The target is the ribosomal-processing cysteine protease Prp from Lentilactobacillus parabuchneri.

Target sequence: MIQIQVNRTRKTTTIRLWGHSGLASYGHDIVCSAISIMMAQLRDYLSCAEAKDDGSEVSIVAKNLDTGDERLIEAFIGTALQVEAQYPKNVKVVIVHDG

Starting nanobody, numbered sequentially along its chain: QVQLVESGGGLVQAGGSLRLSCAASGFTFEYYVIWWYRQAPGKEREWVAAILPEFDRTWYADSVKGRFTISRDNAKNTVYLQMNSLKPEDTAVYYCNVRDTTPDGTAYDYWGQGTQVTVSA

The two are predicted to dock like this:
Amino acid sequence: MIQIQVNRTRKTTTIRLWGHSGLASYGHDIVCSAISIMMAQLRDYLSCAEAKDDGSEVSIVAKNLDTGDERLIEAFIGTALQVEAQYPKNVKVVIVHDG
Amino acid sequence: QVQLVESGGGLVQAGGSLRLSCAASGFTFEYYVIWWYRQAPGKEREWVAAILPEFDRTWYADSVKGRFTISRDNAKNTVYLQMNSLKPEDTAVYYCNVRDTTPDGTAYDYWGQGTQVTVSA
């Protein structure tokens, strides 16, 4: 199962992605490819973001979000929820605001 | 403690309408995505609708698009599911759901006890 966690605070949005070989279906390559492109889009187009990949987790930390950044994050969230709707055994999305 | 309590289920004829409510407590309601799921007899629990805390965005399963509307009232910590043009295939126990993570990032769910919706021909 791939897990996507979006944590929003007043100044920072953090997107964490991790997933093990728990994707057992033949569709896992399609899901991994879709999520990888979505993460790359955030990494490359957010105005102030740091990305890390430690081999088990990919994270993006975005600060100083402008209106364009907010639209990118909204699109990422909406697309992630659609991917979960189609692949509920392979993807889980959690979105939390930490005040 | 996190609690989710569904209500508003019942027996209705095909083509009819019902409005479900999910009363939430024990967490900061306006910060979380709230989901509606359903489970028909002998079937897996399936996603029906979701409402995001920001962006005023809603998402629907294809089987209910145009017939169901999810909404939220943050002042009352309540999510609603308006179900119109009901079909016998909509017969199920309906659950609301909220998701969170542990500090180390493990996802977990809270479920309500569900409310029965029965649509007769």
């Amino acid at each position: 199962m791939i897990q996507i966690q979006v944590n929003r605070t007043r100044k920072t949005t953090t997107i964490r992605l991790w997933g093990h070989s728990g994707l057992a279906s033949y569709g896992h390559d399609i899901v991994c490819s879709a999520i990888s492109i979505m993460m790359a889009q955030l990494r490359d187009y957010l105005s102030c973001a740091e990305a890390k990949d430690d081999g088990s987790e990919v994270s993006i930390v975005a600060k100083n979000l402008d209106t364009g950044d907010e639209r990118l994050i909204e699109a990422f969230i909406g697309t992630a929820l659609q991917v979960e709707a189609q692949y509920p055994k392979n993807v889980k999305v959690v979105i939390v605001h930490d005040g | 403690q996190v609690q989710l309590v569904e209500s508003g289920g019942g027996l209705v004829q095909a083509g009819g309408s019902l409005r479900l409510s999910c009363a939430a407590s024990g967490f900061t309601f306006e910060y979380y995505v709230i989901w509606w799921y359903r489970q028909a007899p002998g079937k897996e629990r399936e996603w029906v609708a979701a409402i995001l805390p920001e962006f005023d965005r809603t998402w629907y399963a294809d089987s209910v698009k145009g017939r169901f509307t999810i909404s939220r009232d943050n002042a009352k910590n309540t999510v609603y599911l308006q179900m119109n043009s009901l079909k016998p295939e909509d017969t199920a126990v309906y659950y609301c759901n909220v998701r969170d993570t542990t500090p180390d990032g493990t996802a977990y769910d809270y479920w309500g006890q569900g409310t029965q919706v029965t649509v007769s021909a």

Every structure and outcome here is a computer's prediction, with nothing measured at the bench.

What happens when the nanobody's CDR1 takes p.Tyr31Ile and p.Val33Thr? Tyr31 rests on the target's His97 and Gly99, with a backbone hydrogen bond to His97, while Val33 lies against target Ile95. The mutant scores about level with the starting design, which remains the incumbent. Ile31 keeps a backbone bond to His97, and Thr33 adds a hydrogen bond to the Ile95 backbone. Binder Tyr37 gains a bond to target Glu84, but binder Phe55 leaves target Glu74, so the changes may cancel.

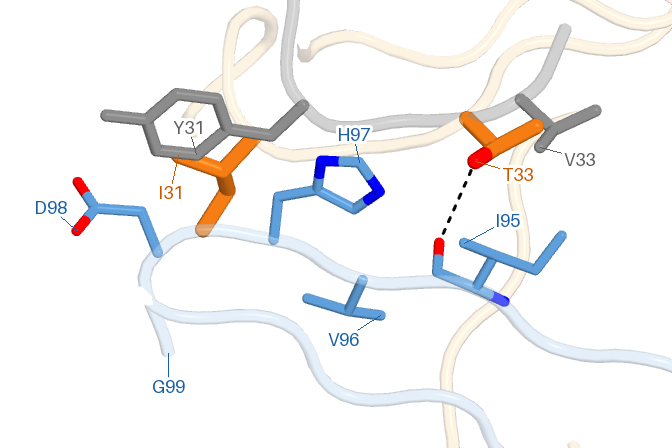
Mutations p.Tyr31Ile and p.Val33Thr beside target Ile95, His97 and Gly99, with old side chains gray, new ones orange and target residues blue. Only one of the repeated predictions is pictured each time, with dashes for its possible hydrogen bonds; the description keeps to bonds found in a majority of the models.

How does the binder take to p.Tyr32Ala with p.Leu52Asn? Tyr32 contacts Val96 on a target strand, and Leu52, in CDR2, sits against Ile77 and Leu81 on a target helix. This is a predicted gain, and both mutations carry forward. Ala32 has no lasting contact, and Asn52 only grazes the helix. The pose shifts, bringing binder Val33, Trp35 and Phe55 onto target Leu81, Ala85 and Ile77, respectively. Shedding hydrophobic bulk may let the neighbors settle better, though neither mutation is tested alone.

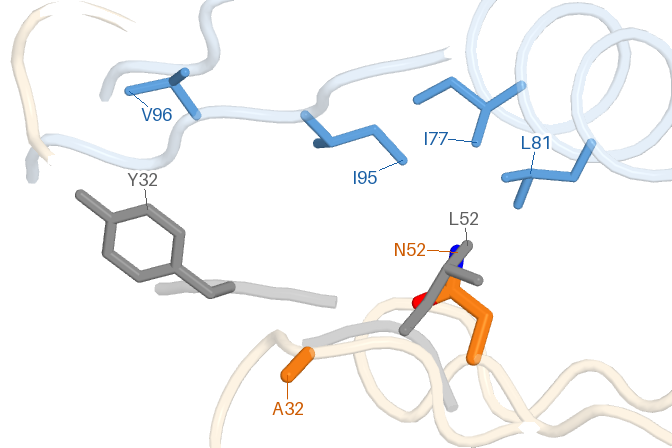
Mutations p.Leu52Asn and p.Tyr32Ala with target Ile77, Leu81, Ile95 and Val96.

What of p.Pro53Thr and p.Arg99Gln? Pro53 has no consistent target contact at this stage. Arg99, in CDR3, forms a salt bridge with target Glu84, leans on Lys92 and hydrogen-bonds to the Val93 backbone. The mutant is a better predicted binder and becomes the incumbent. Thr53 stays clear of the target, Gln99 keeps only the backbone bond, and binder Asp109 regains a salt bridge to Lys92 that the starting design had. Removing a positive charge beside that lysine may help, although Thr53 could contribute by reshaping CDR2.

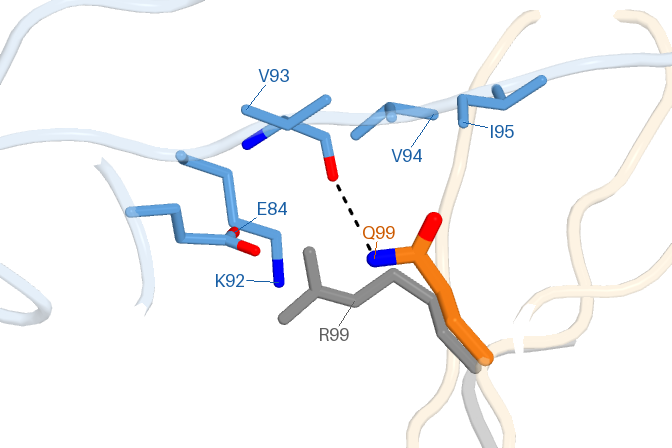
Mutation p.Arg99Gln among target Glu84, Lys92 and Val93.

How do p.Tyr31Leu and p.Arg57Tyr fare together? Tyr31 lies on target His97, and Arg57, in CDR2, sits near the like-charged target Arg71. The result is a large predicted loss, with no reliable placement of the binder. Relieving the repulsion is evidently not enough. Arg57 paired with target Glu74 in the starting design, an option tyrosine lacks, but the change at position 31 could also be responsible.

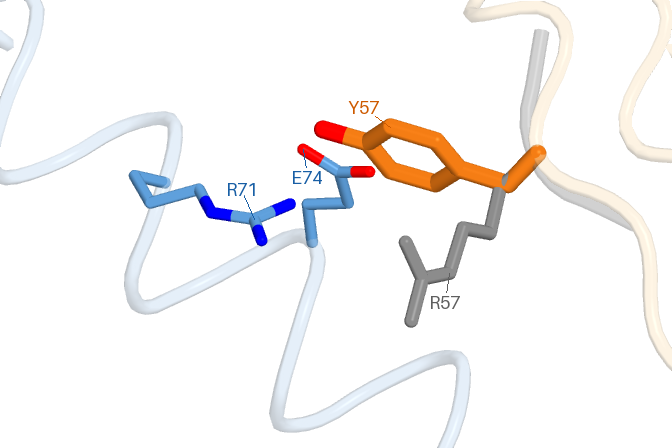
Mutation p.Arg57Tyr, overlaid on the incumbent's pose, near target Arg71 and Glu74.

What follows from p.Tyr31Asn plus p.Asp109Leu? Tyr31 again starts on target His97, while Asp109, late in CDR3, holds the salt bridge to target Lys92. The mutant scores far below the incumbent, and its docking is uncertain. Leucine cannot pair with lysine's charge and asparagine offers less packing surface than tyrosine, so either could matter.

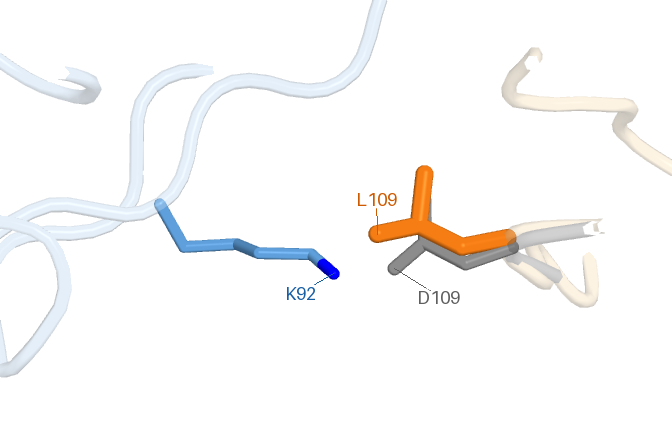
Mutation p.Asp109Leu, overlaid on the incumbent's pose, beside target Lys92.

Where do p.Tyr31Phe and p.Gly105Leu lead? The first removes just a hydroxyl from the ring touching target His97. The second replaces a CDR3 glycine that skims target Gln5, Val94 and Val96. By the model, this mutant is much less likely to bind, and no dependable pose emerges. Since the first change is so modest, suspicion falls on leucine, which may crowd the target's strands or restrict the binder's loop.

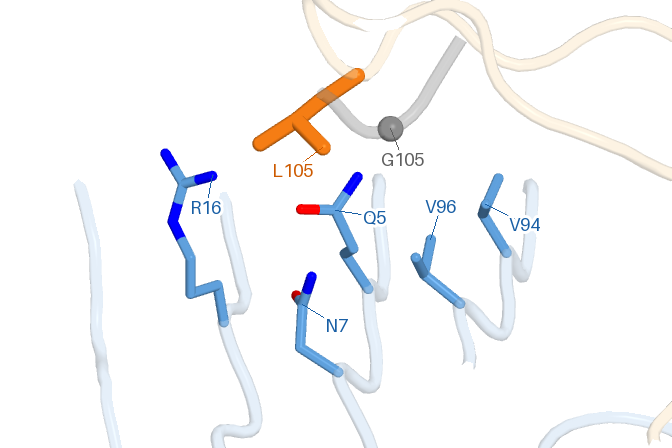
Mutation p.Gly105Leu facing target Gln5, Val94 and Val96.

What is the effect of p.Phe55Lys with p.Asp104Thr? Phe55, in CDR2, rests against target Glu74, and Asp104, in CDR3, only brushes target Gln5. The predicted loss is steep, leaving no trustworthy structure of the complex. Lysine might seem a natural partner for Glu74, but target Arg8 is also nearby and could repel it. The threonine's part is unknown.

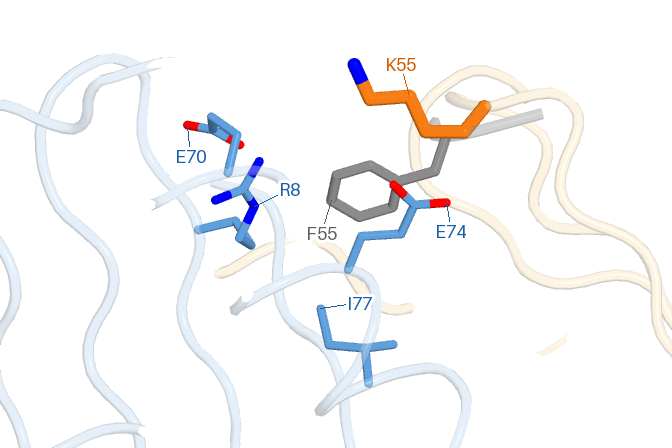
Mutation p.Phe55Lys, overlaid on the incumbent's pose, near target Arg8 and Glu74.

And p.Phe55Asp with p.Gln99Met? Phe55 again starts against target Glu74, while Gln99 hydrogen-bonds to the backbone of target Val93. This is a far poorer predicted binder, with no settled pose. Both mutations offer plausible causes: aspartate puts a negative charge near Glu74, and methionine lacks the amide that bonds to the strand.

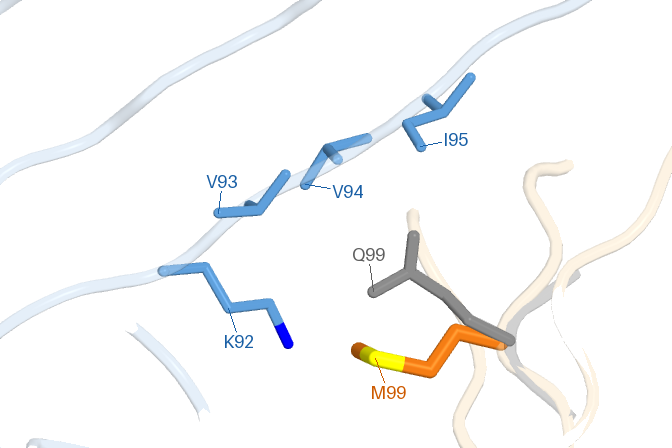
Mutation p.Gln99Met, overlaid on the incumbent's pose, beside target Val93 and Ile95.

What comes of p.Trp35Leu and p.Phe55Gln? Trp35, at the end of CDR1, covers Leu81 and Ala85 on the target helix, and Phe55 contacts target Glu74. The mutant scores above the incumbent and replaces it. Leu35 only lightly touches Leu81, and Gln55 sits loosely near target Arg8 and Glu74. The pose shifts: binder Val33 returns to target Ile95, Tyr31 moves from target His97 to Gly99, and framework Tyr37 hydrogen-bonds to target Glu84. Losing two large rings may allow this reseating, and neutral glutamine may suit a spot between opposite charges better than lysine or aspartate.

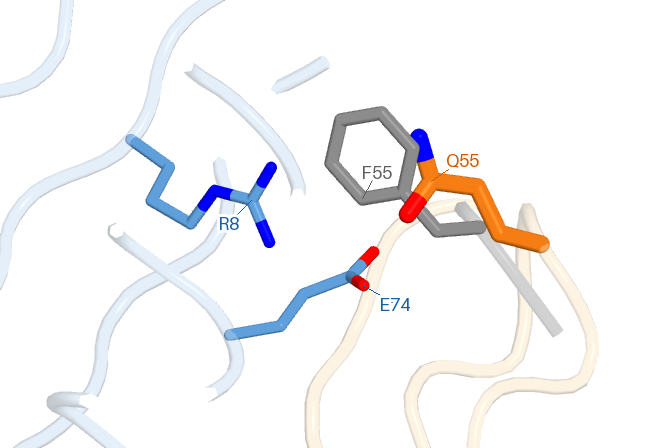
Mutation p.Phe55Gln near target Arg8 and Glu74, with the earlier binder overlaid on the mutant's pose.

How does the design respond to p.Val33Ala and p.Thr58Lys? Val33 sits on target Ile95, whereas Thr58, in CDR2, makes no regular contact. It falls far below the incumbent, and the model cannot place it with confidence. Threonine was tolerated at position 33 earlier and shares valine's branched shape, so alanine may be too small, though the added lysine cannot be excluded.

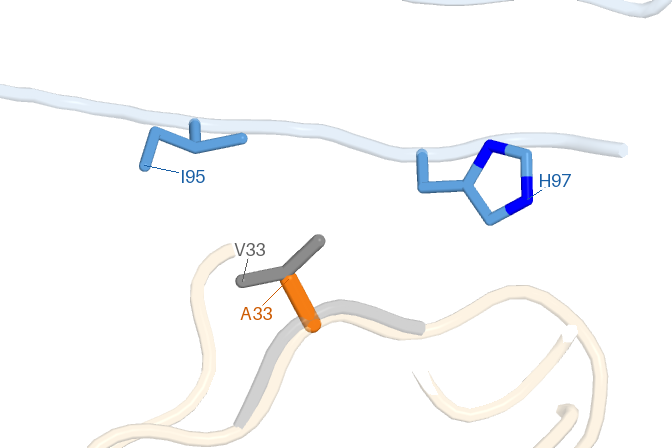
Mutation p.Val33Ala, overlaid on the incumbent's pose, with target Ile95 and His97.

What about p.Leu35Phe with p.Asp109Gly? Leu35 just reaches target Leu81, and Asp109 pairs with target Lys92. A large predicted loss follows, without a clear binding position. Glycine gives up the salt bridge and may loosen CDR3, while phenylalanine restores bulk that the shifted pose may no longer accommodate.

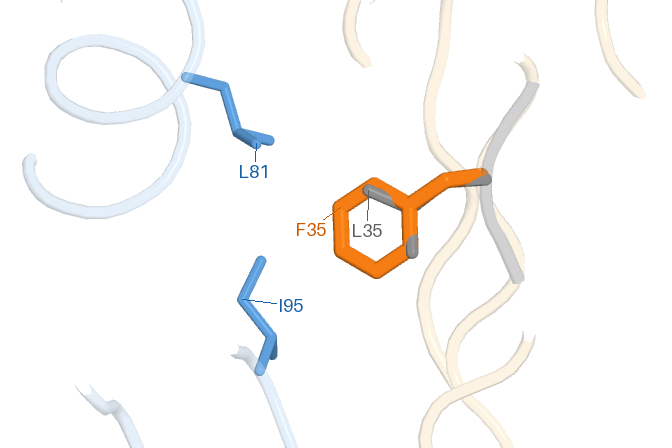
Mutation p.Leu35Phe, overlaid on the incumbent's pose, near target Leu81 and Ile95.

What do p.Arg57Lys and p.Asp109Leu do? In this incumbent, Arg57 lies against target Glu74 and forms a salt bridge with it, as Asp109 does with target Lys92. The mutant is far less likely to bind, by the model, and its pose is unresolved. Lysine keeps the charge but lacks arginine's broad hydrogen-bonding tip. Another loss involving Asp109 suggests that its acid matters, although it is never changed alone.

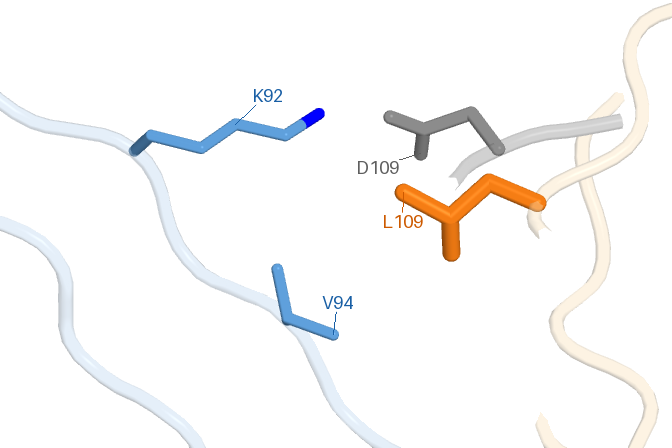
Mutation p.Asp109Leu, overlaid on the incumbent's pose, with target Lys92 and Val94.

How does p.Leu35Trp work out alongside p.Asp100Glu? Leu35 grazes target Leu81, and Asp100, in CDR3, lies near the similarly negative target Asp98. The pair scores well below the incumbent, with no credible docking. Tryptophan served in earlier designs, so any crowding would depend on the changes made since. Glutamate, meanwhile, could carry the negative charge closer to Asp98.

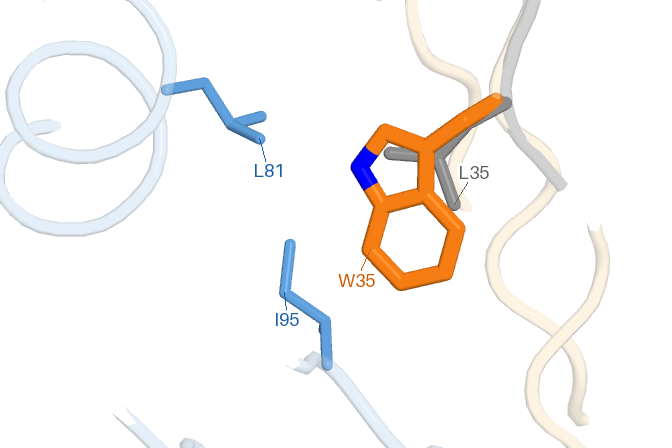
Mutation p.Leu35Trp, overlaid on the incumbent's pose, beside target Leu81 and Ile95.

What does the model make of p.Tyr31Leu with p.Asn52Trp? Tyr31 now rests on target Gly99, and Asn52 has only glancing contact with target Arg8 and His97. It predicts a much poorer binder. Yet Leu31 meets His97, and Trp52 spreads across target Arg8, Ile77 and His97. Binder Glu54 loses its packing on His97, and Arg57 ends up near the positive target Arg71. The large ring may win its contacts at its neighbors' expense.

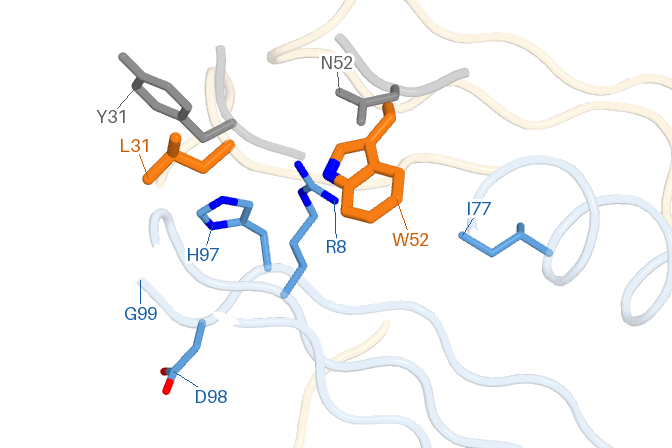
Mutations p.Tyr31Leu and p.Asn52Trp with target Arg8, Ile77, His97 and Gly99.

What happens with p.Gln99Asn and p.Gly105Pro? Gln99 now hydrogen-bonds to the backbones of target Val93 and Ile95 and lies against Val94. Gly105 bonds through its own backbone to target Gln5. The predicted loss is severe, and no pose is convincing. Asparagine, one carbon shorter, may not reach the strand, while proline stiffens the loop and has no backbone NH to donate.

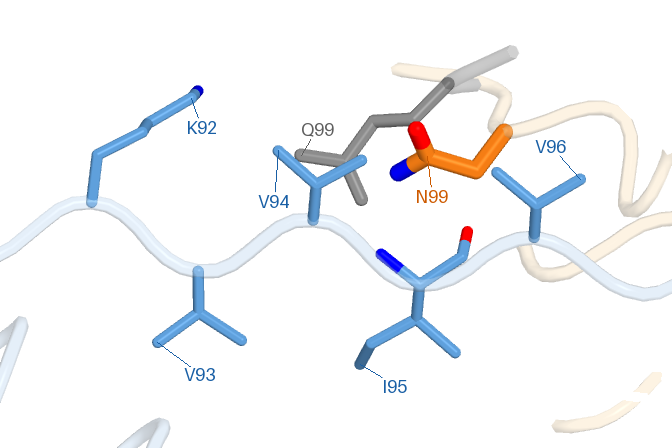
Mutation p.Gln99Asn, overlaid on the incumbent's pose, along target Val93, Val94 and Ile95.

How does CDR1 handle p.Tyr31Glu and p.Ala32Met? Tyr31 contacts target Gly99, and Ala32 sits at the fringe of target His97. The mutant scores far below the incumbent. It docks differently, with Glu31 forming a salt bridge to target Lys11 and Met32 brushing target Thr9. The new charge pair apparently does not make up for leaving the previous arrangement.

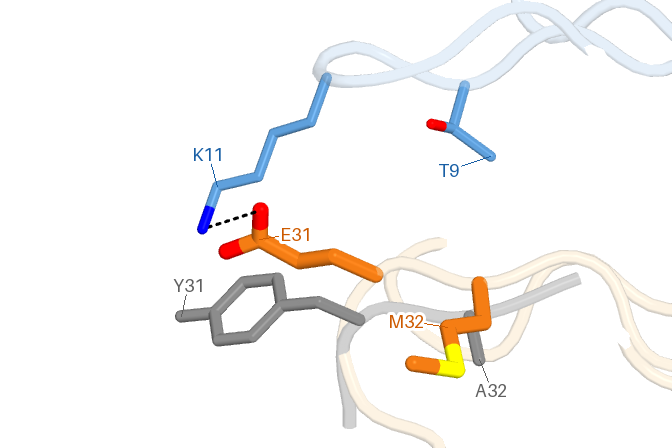
Mutations p.Tyr31Glu and p.Ala32Met near target Thr9 and Lys11, with the earlier binder overlaid on the mutant's pose.

Where do p.Tyr31Lys and p.Thr101Glu leave the design? Tyr31 lies on target Gly99, and Thr101, in CDR3, on target Gln5. They leave it a much poorer predicted binder. Lys31 hardly reaches target His97, while Glu101 hydrogen-bonds to target Asn7 and touches Val96. Binder Glu54 again loses its packing on His97, which may matter, but these contacts do not explain so large a drop.

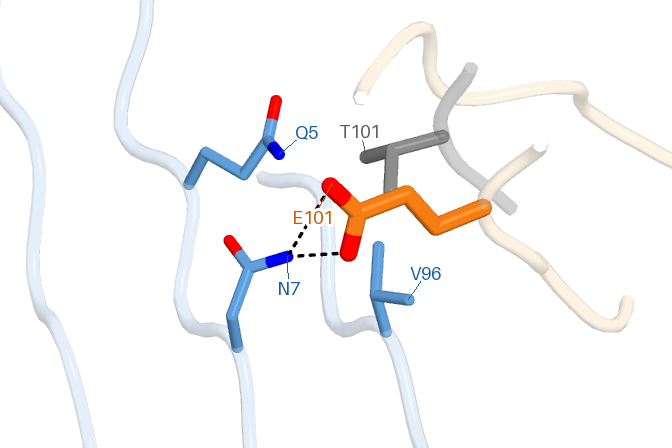
Mutation p.Thr101Glu among target Gln5, Asn7 and Val96.

What results from p.Arg57Asn with p.Gly105Thr? Arg57 supplies the salt bridge to target Glu74, and Gly105 the backbone bond to target Gln5. By the model, binding becomes far less likely, and the binder's position is in doubt. Asparagine is short and uncharged, so it cannot replace the bridge. Threonine, like leucine and proline before it, may not fit a turn suited to glycine.

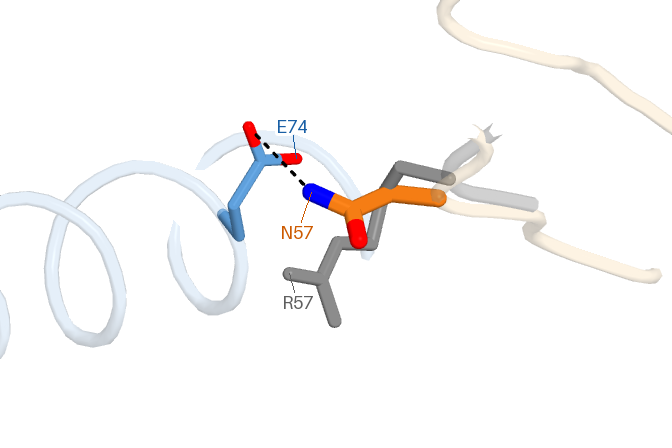
Mutation p.Arg57Asn beside target Glu74.

What do p.Ala50Tyr and p.Asp100Trp bring? Ala50, in CDR2, makes faint contact with target Leu81, and Asp100 sits near target Asp98. They bring a large predicted loss and no reliable pose. Removing the like-charge pairing does not rescue this mutant, perhaps because one or both rings are too bulky for the space.

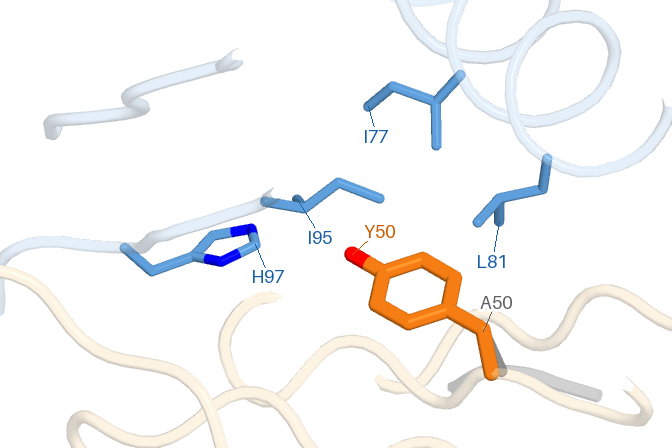
Mutation p.Ala50Tyr near target Ile77, Leu81 and Ile95.

The best design overall carries p.Tyr32Ala, p.Trp35Leu, p.Leu52Asn, p.Pro53Thr, p.Phe55Gln and p.Arg99Gln. It scores far above the start, although its predicted interface is only moderately confident.

Final sequence: QVQLVESGGGLVQAGGSLRLSCAASGFTFEYAVILWYRQAPGKEREWVAAINTEQDRTWYADSVKGRFTISRDNAKNTVYLQMNSLKPEDTAVYYCNVQDTTPDGTAYDYWGQGTQVTVSA

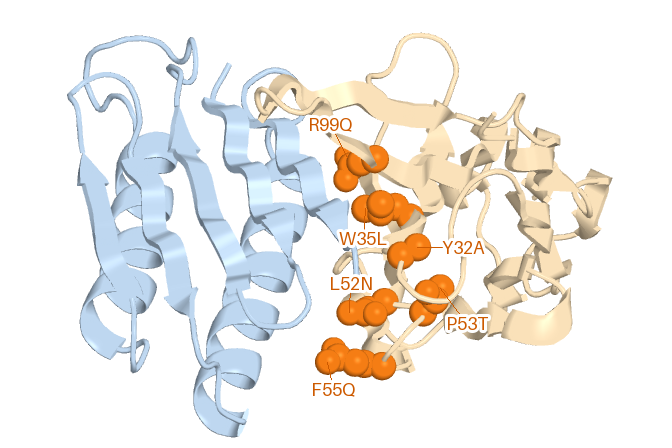
The final complex, with the target pale blue, the binder pale orange and side chains that differ from the start as orange spheres.

Against this target, the predictions favor a binder spanning a helix and the neighboring strand edge. Along the strands, they favor glutamine at binder position 99 to bond with the target's Val93 and Ile95 backbones, a branched residue at 33 against Ile95, and glycine at 105 beside Gln5. Binder Glu54 bonds to target His97, and Tyr31 rests on Gly99. Tyrosine is the safer choice at 31, though isoleucine was tolerated early on.

On the target helix, binder Trp59 covers Ile77 and Gly78, Trp47 covers Leu81 and Gln82, and Tyr37 bonds to Glu84, although none of these binder positions was varied. Two salt bridges appear worth keeping, from binder Arg57 to target Glu74 and from binder Asp109 to target Lys92.

The predictions also favor modest side chains at binder positions 32, 35, 50 and 52, and a neutral polar one at 55. They argue against adding bulk merely to make contacts, or placing a charge between target Arg8 and Glu74. Because every mutation came with a partner, these single-position preferences remain inferences.